# A minibinder against a bacterial VOC domain-containing protein

The target is a bacterial VOC domain-containing protein.

Target sequence: MGKGLIHHIEIYVSDLKRSIEFWGWFLEELGYSPYQKWESGQSWKIEDTYIVFVQTEERFLDVSYHRCRVGLNHLAFHSSSRLHVDEMTNKLKAKGIDILYPDKHPFAGGDEYYAVFFEDPDRIKVELVAP

Starting binder sequence: RPLTRAERRRLRREYRATQAAKARVQRQLAAAEAAYRAAGRKSERLKVLIYHYHNRLLDLEDLLKDFEQVAASGSAEEQLKLYKAKFQ

The predicted pose of the binder on its target:
């Protein structure tokens, strides 16, 4: 049993309906399956790791996420191949999701990393990176 | 309402600080890349460090673009709206 592997991540989002539409699609494309759903949240699971999205209460919506403030900068996911990264890039574009750093894509993280960067509905940065 | 004089001074100060930080990280990246090449591109530590410096530069470029977008907005109301959305 792997010690210290991430068991789950819980992310508060500004608009749960919008976020689960984006994240559900993206995570299922990566092989996640729906896991749990309740009144204010929903999660997706792959193997022993799951990711949870929770509706932020209205009283906390006055300050939005920013990746340069204390907290989460971005999430990076494994891709199976450079081809898979390219296929996902095309699907993101077809859904009207702009990729970040188009002038540096697919090497925005440097020559050793073949990846696509994009944002979720709250501007959380997402990276899908090939081996 | 238009940005206050204090808000405009803060925006300019943060823009300049961001430019200076970018230049510093560019030098750090160049040094790490040189060290990585000297190690035959086999140092996992340097490979990860180079990635972190690249990520730093991407964040700093994002911030510079955000500052420039606020500065280029056509109306005081729109400028304030963008400032709040991007920096609060």

All structures and outcomes described here are computed, and none has been measured in the laboratory.

## Helix 2 and its flanking contacts

The first variant mutates the binder's glutamate 61 to glutamine. Glu61, on helix 2, forms a salt bridge with the target's Lys104. Predicted binding is about the same, and the starting design remains the parent sequence. Gln61 only grazes the lysine, which suggests that this charge pair contributes little.

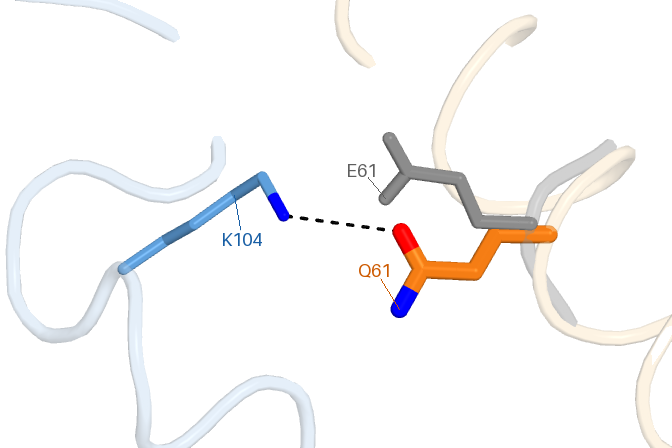
Glutamate 61 to glutamine beside target Lys104, with the old side chain gray, the new one orange and the target blue. The close-ups each come from a single predicted structure, whose polar contacts are dashed; the description keeps to bonds found in a majority of the models.

The next combines tyrosine 36 to isoleucine, tyrosine 51 to histidine and glutamine 88 to tyrosine. Tyr36, on helix 1, rests against target Glu112, and the terminal Gln88 brushes target Arg69. Tyr51, on helix 2, hydrogen-bonds to target His74 and Glu127 and lies against Gly109 and Tyr113. Predicted binding is weaker. Ile36 and His51 keep no lasting contact, Tyr88 stays peripheral, and binder Lys47 leaves target Glu112 and Tyr113. Histidine may be too short to replace Tyr51, though that mutation is not isolated.

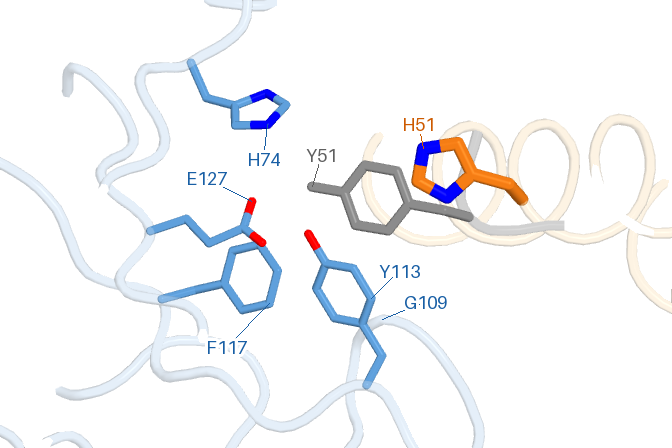
Tyrosine 51 to histidine, with target His74, Gly109, Tyr113, Phe117 and Glu127.

Histidine 54 to asparagine and asparagine 55 to glutamate, both on helix 2, come with glutamine 88 to histidine. His54 lies against target Gly109 and Gly110, and Asn55 hydrogen-bonds to target Asn73. Predicted binding hardly moves. Asn54 bonds to the backbone of target Ala108 and Gly109, while Glu55 and His88 make only slight contact and Tyr51 loses its bond to target Glu127. Gains and losses may cancel.

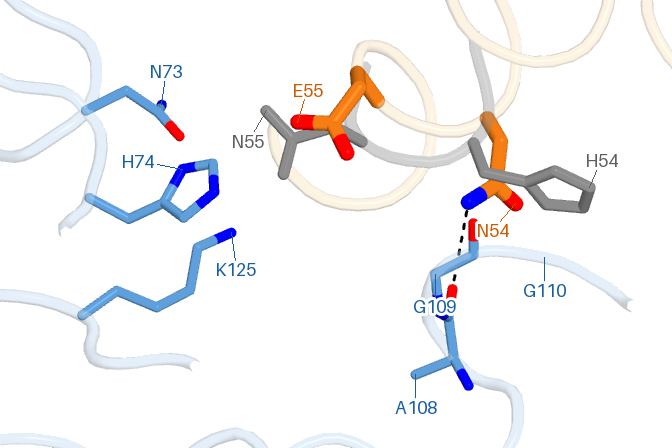
Histidine 54 to asparagine and asparagine 55 to glutamate, with target Asn73, His74 and Ala108 to Gly110.

Another variant carries tyrosine 36 to lysine, leucine 58 to alanine and leucine 63 to tyrosine. Tyr36 meets target Glu112; on helix 2, Leu58 touches target Tyr101, Lys104 and Ala108, and Leu63 touches target Cys68. No clear change in predicted binding follows. Lys36 pairs with target Asp111 and Glu112, Ala58 retains only Tyr101, and Tyr63 shifts to target His66. The new charge pairs might offset the lost packing.

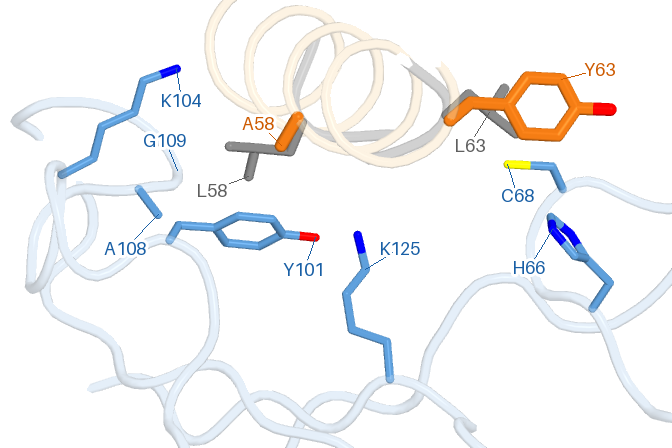
Leucine 58 to alanine and leucine 63 to tyrosine, with target His66, Cys68, Tyr101, Lys104 and Ala108.

Tyrosine 36 to asparagine is paired with alanine 85 to serine, altering the contact with target Glu112 and a helix 3 residue that skims target Ser64. Predicted binding is far weaker. The binder cannot be placed reliably on the target, so no contacts explain the result.

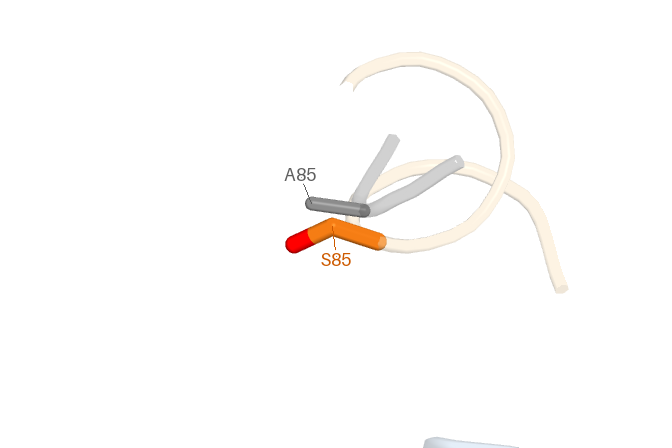
Alanine 85 to serine, with no target residue near enough to be drawn.

Lysine 47 to phenylalanine, asparagine 55 to tyrosine and aspartate 62 to serine all fall on helix 2. Lys47 lies against target Glu112 and Tyr113, Asn55 bonds to target Asn73, and binder Asp62 pairs with target Arg67 and hydrogen-bonds to Tyr101. This variant is predicted to bind much more weakly. It has no dependable modelled arrangement. Crowding or lost polar contacts could be responsible, but the mutations cannot be separated.

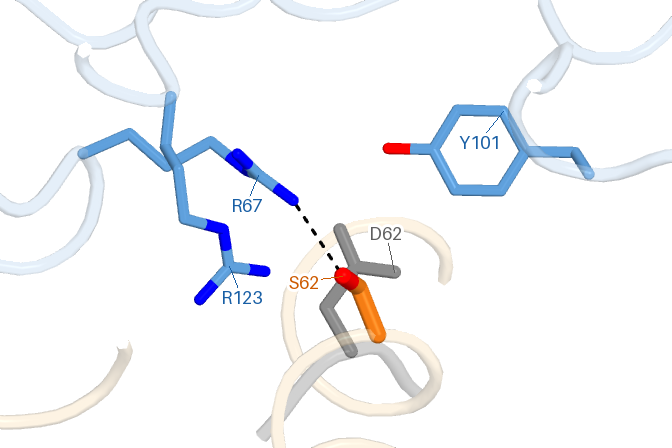
Aspartate 62 to serine, with target Arg67, Tyr101 and Arg123.

## Around the target's Tyr101 and Arg67

Leucine 58 to asparagine is made alone, still in the starting design, where the leucine sits against target Tyr101, Lys104 and Ala108. Predicted binding is far stronger, and this variant becomes the parent sequence. Asn58 stays against Tyr101 and hydrogen-bonds to Lys104 and the Ala108 backbone. Elsewhere, binder Tyr36 gains a hydrogen bond to target Glu112, and binder Asp59 a salt bridge to target Arg67. The amide, similar in shape to leucine's side chain, probably satisfies polar groups that neither leucine nor alanine can.

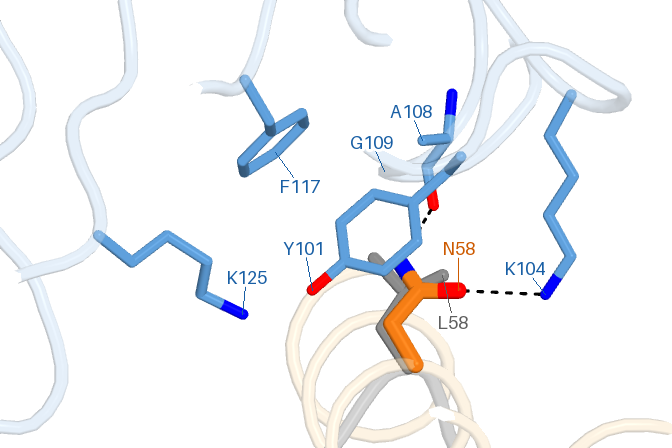
Leucine 58 to asparagine, with target residues including Tyr101, Lys104 and Ala108.

Aspartate 62 to arginine, aspartate 66 to isoleucine and glutamine 88 to alanine follow. Binder Asp62 engages target Arg67 and Tyr101, Asp66 on helix 2 pairs with target Arg123, and Gln88 now makes a backbone hydrogen bond to target Arg69. Predicted binding stays level, so the parent sequence is kept. Those bonds disappear, and Arg62 touches target Leu100 while sitting near the like charges of Arg67 and Arg123. The contacts do not explain this tolerance.

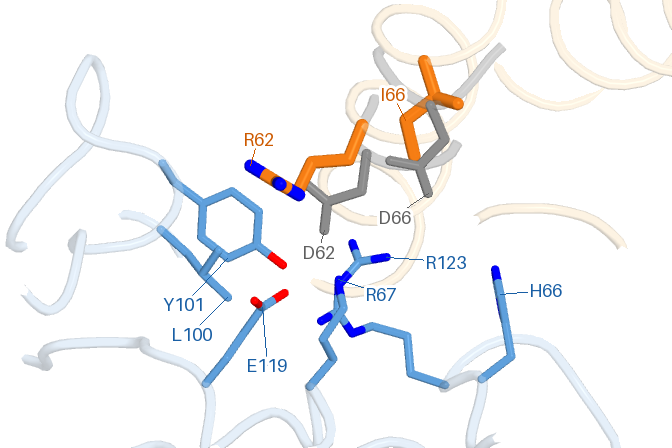
Aspartate 62 to arginine and aspartate 66 to isoleucine, with target Arg67, Leu100, Tyr101 and Arg123.

## The end of helix 3 and the middle of helix 2

Alanine 85 to asparagine changes the residue that skims target Ser64. The prediction shows essentially unchanged binding. Asn85 hydrogen-bonds to Ser64 and, through its backbone, to target Arg69, while binder Gln88 loses its bond to that arginine. The exchange appears to be even.

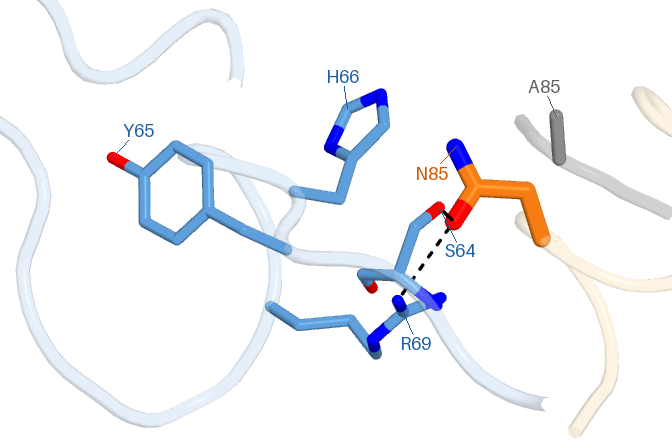
Alanine 85 to asparagine, with the old binder overlaid on the new pose beside target Ser64, Tyr65, His66 and Arg69.

Histidine 54 to asparagine returns with glutamate 61 to phenylalanine and alanine 85 to glycine. The old residues meet the target's Gly109 and Gly110, Lys104, and Ser64, respectively. Predicted binding again matches that of the parent sequence. Asn54 touches Gly109, Phe61 leans on target Tyr101, and the Gly85 backbone bonds to target Arg69. These positions seem to accept varied chemistry.

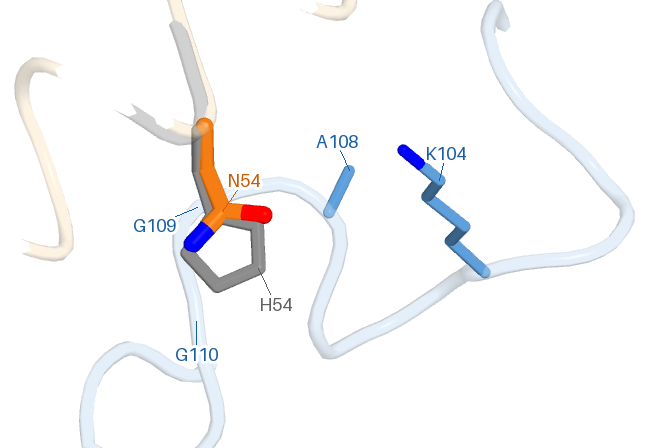
Histidine 54 to asparagine, with target Lys104, Ala108, Gly109 and Gly110.

Phenylalanine 87 to asparagine replaces a helix 3 ring in glancing contact with target Arg69. There is little difference in predicted binding. Asn87 has no persistent partner, and binder Asp59 and Leu63 come away from target Cys68, suggesting that these contacts are dispensable.

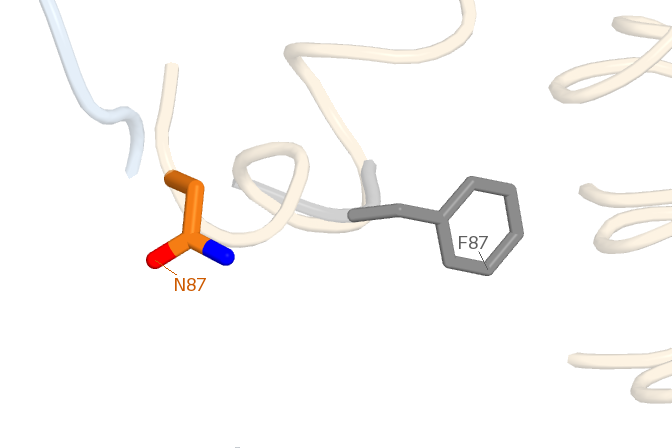
Phenylalanine 87 to asparagine, with the old binder overlaid on the new pose and no target residue close enough to draw.

Arginine 41 to glutamine accompanies aspartate 59 to tyrosine. Arg41, in a binder loop, pairs with target Glu112. Asp59, on helix 2, bridges target Arg67 and Lys125, hydrogen-bonds to Asn73 and touches Cys68. Predicted binding weakens sharply. Gln41 loses contact, Tyr59 keeps only Cys68, and binder Tyr51 and Asn55 lose their bonds to target His74 and Asn73. A bulky neutral ring plausibly disrupts this polar network, although the loss of Arg41 may also contribute.

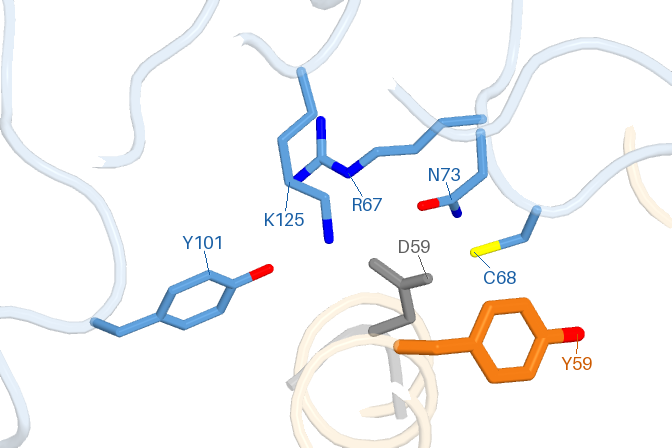
Aspartate 59 to tyrosine, with target Arg67, Cys68, Asn73, Tyr101 and Lys125.

## Around the target's His66 and Arg123

Leucine 80 to phenylalanine and lysine 86 to leucine both alter helix 3. Leu80 makes no sustained target contact, and Lys86 sits near the positive charge of target Arg123. Predicted binding is stronger, and both mutations enter the parent sequence. Phe80 remains off the interface, while Leu86 settles against target His66. Binder Asp66 also bonds to that histidine, and binder Lys84 engages the target's Asp62. Relief of repulsion and new packing at position 86 are a likely explanation, though neither mutation is tested alone.

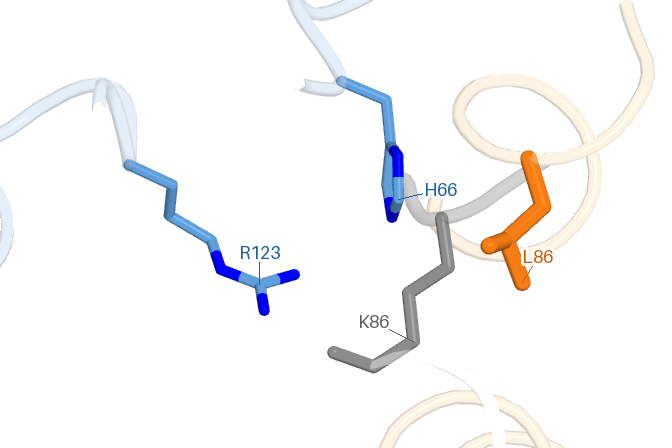
Lysine 86 to leucine, with target His66 and Arg123.

Serine 43 to aspartate and aspartate 66 to glutamate come with a reversion, phenylalanine 80 to leucine. The loop residue Ser43 and Phe80 lack stable target contacts, whereas Asp66 holds target His66 and Arg123. Binding is predicted to be stronger, making this the new parent sequence. Glu66 keeps the same partners, Asp43 and Leu80 have none, and the Leu86 backbone gains a bond to target Arg69. The longer acid may fit more comfortably, but the contacts do not show which mutation helps.

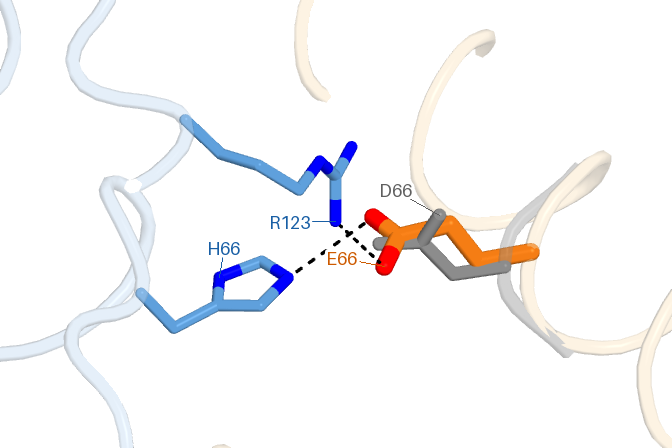
Aspartate 66 to glutamate, with target His66 and Arg123.

Leucine 86 to isoleucine reshapes the residue that lies against target His66 and bonds through its backbone to Arg69. The result is weaker predicted binding, and leucine is retained. Ile86 only grazes both partners, and binder Ala85 leaves target Ser64. Branching next to the backbone probably fits poorly here.

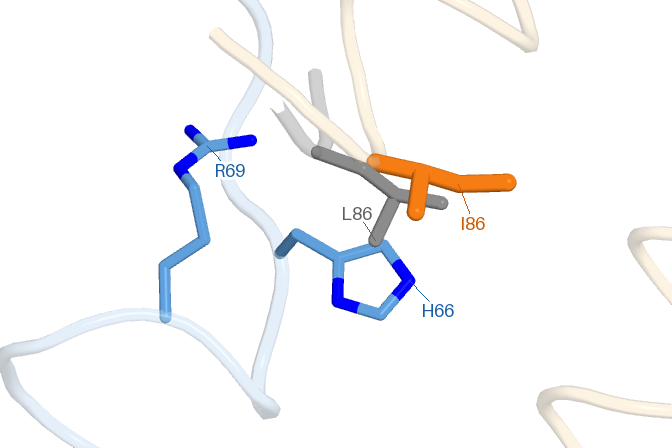
Leucine 86 to isoleucine, with target His66 and Arg69.

Leucine 86 to phenylalanine puts a ring at the same site beside target His66 and Arg69. Predicted binding is weaker than for the parent sequence. Phe86 still meets His66, but the backbone bond is lost, as are the contacts of binder Lys84 and Ala85 with target Asp62 and Ser64. The larger side chain may displace the end of helix 3.

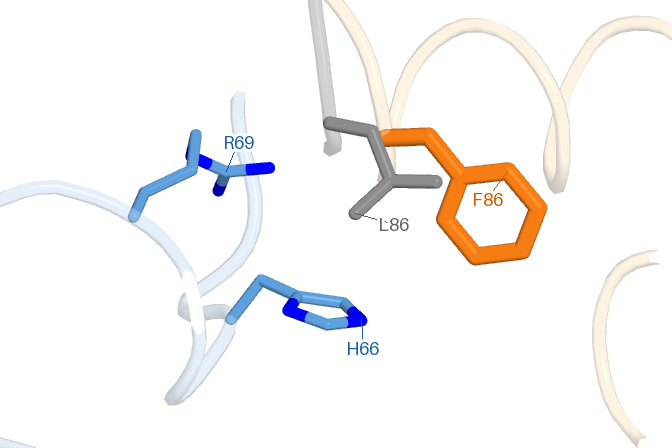
Leucine 86 to phenylalanine, with target His66 and Arg69.

## The whole interface

The best design carries serine 43 to aspartate, leucine 58 to asparagine, aspartate 66 to glutamate and lysine 86 to leucine. Its predicted binding is far stronger than that of the starting design, and its interface is modelled with confidence.

Final binder sequence: RPLTRAERRRLRREYRATQAAKARVQRQLAAAEAAYRAAGRKDERLKVLIYHYHNRLNDLEDLLKEFEQVAASGSAEEQLKLYKALFQ

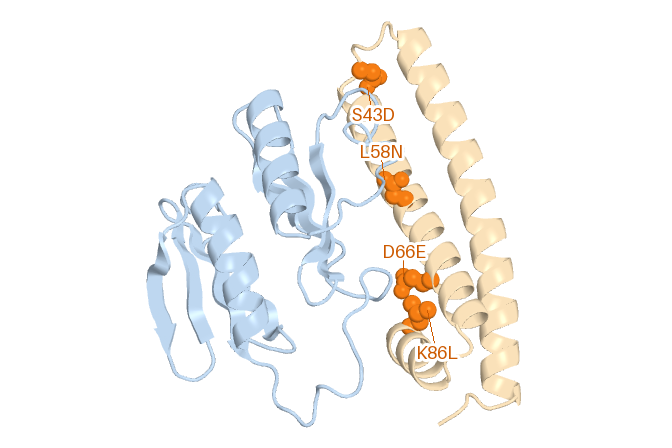
The final complex, with the target pale blue, the binder pale orange and side chains that differ from the start as orange spheres.

The predictions favor a largely polar face on helix 2. The clearest preference is asparagine at binder position 58, which touches target Tyr101 and bonds to Lys104 and the Ala108 backbone. Combined mutations suggest keeping Tyr51 against target His74 and Glu127, Asp59 between target Arg67 and Lys125, and partners for target Glu112 at positions 36, 41 and 47. Acids at 62 and 66 complement the target's arginines, though one variant loses both without predicted cost. Positions 54, 61 and 87 appear permissive.

On helix 3, the predictions favor leucine at 86, against target His66, over isoleucine or phenylalanine. With less certainty, they also argue against a positive charge there, a shorter ring at 51 and a bulky neutral residue at 59.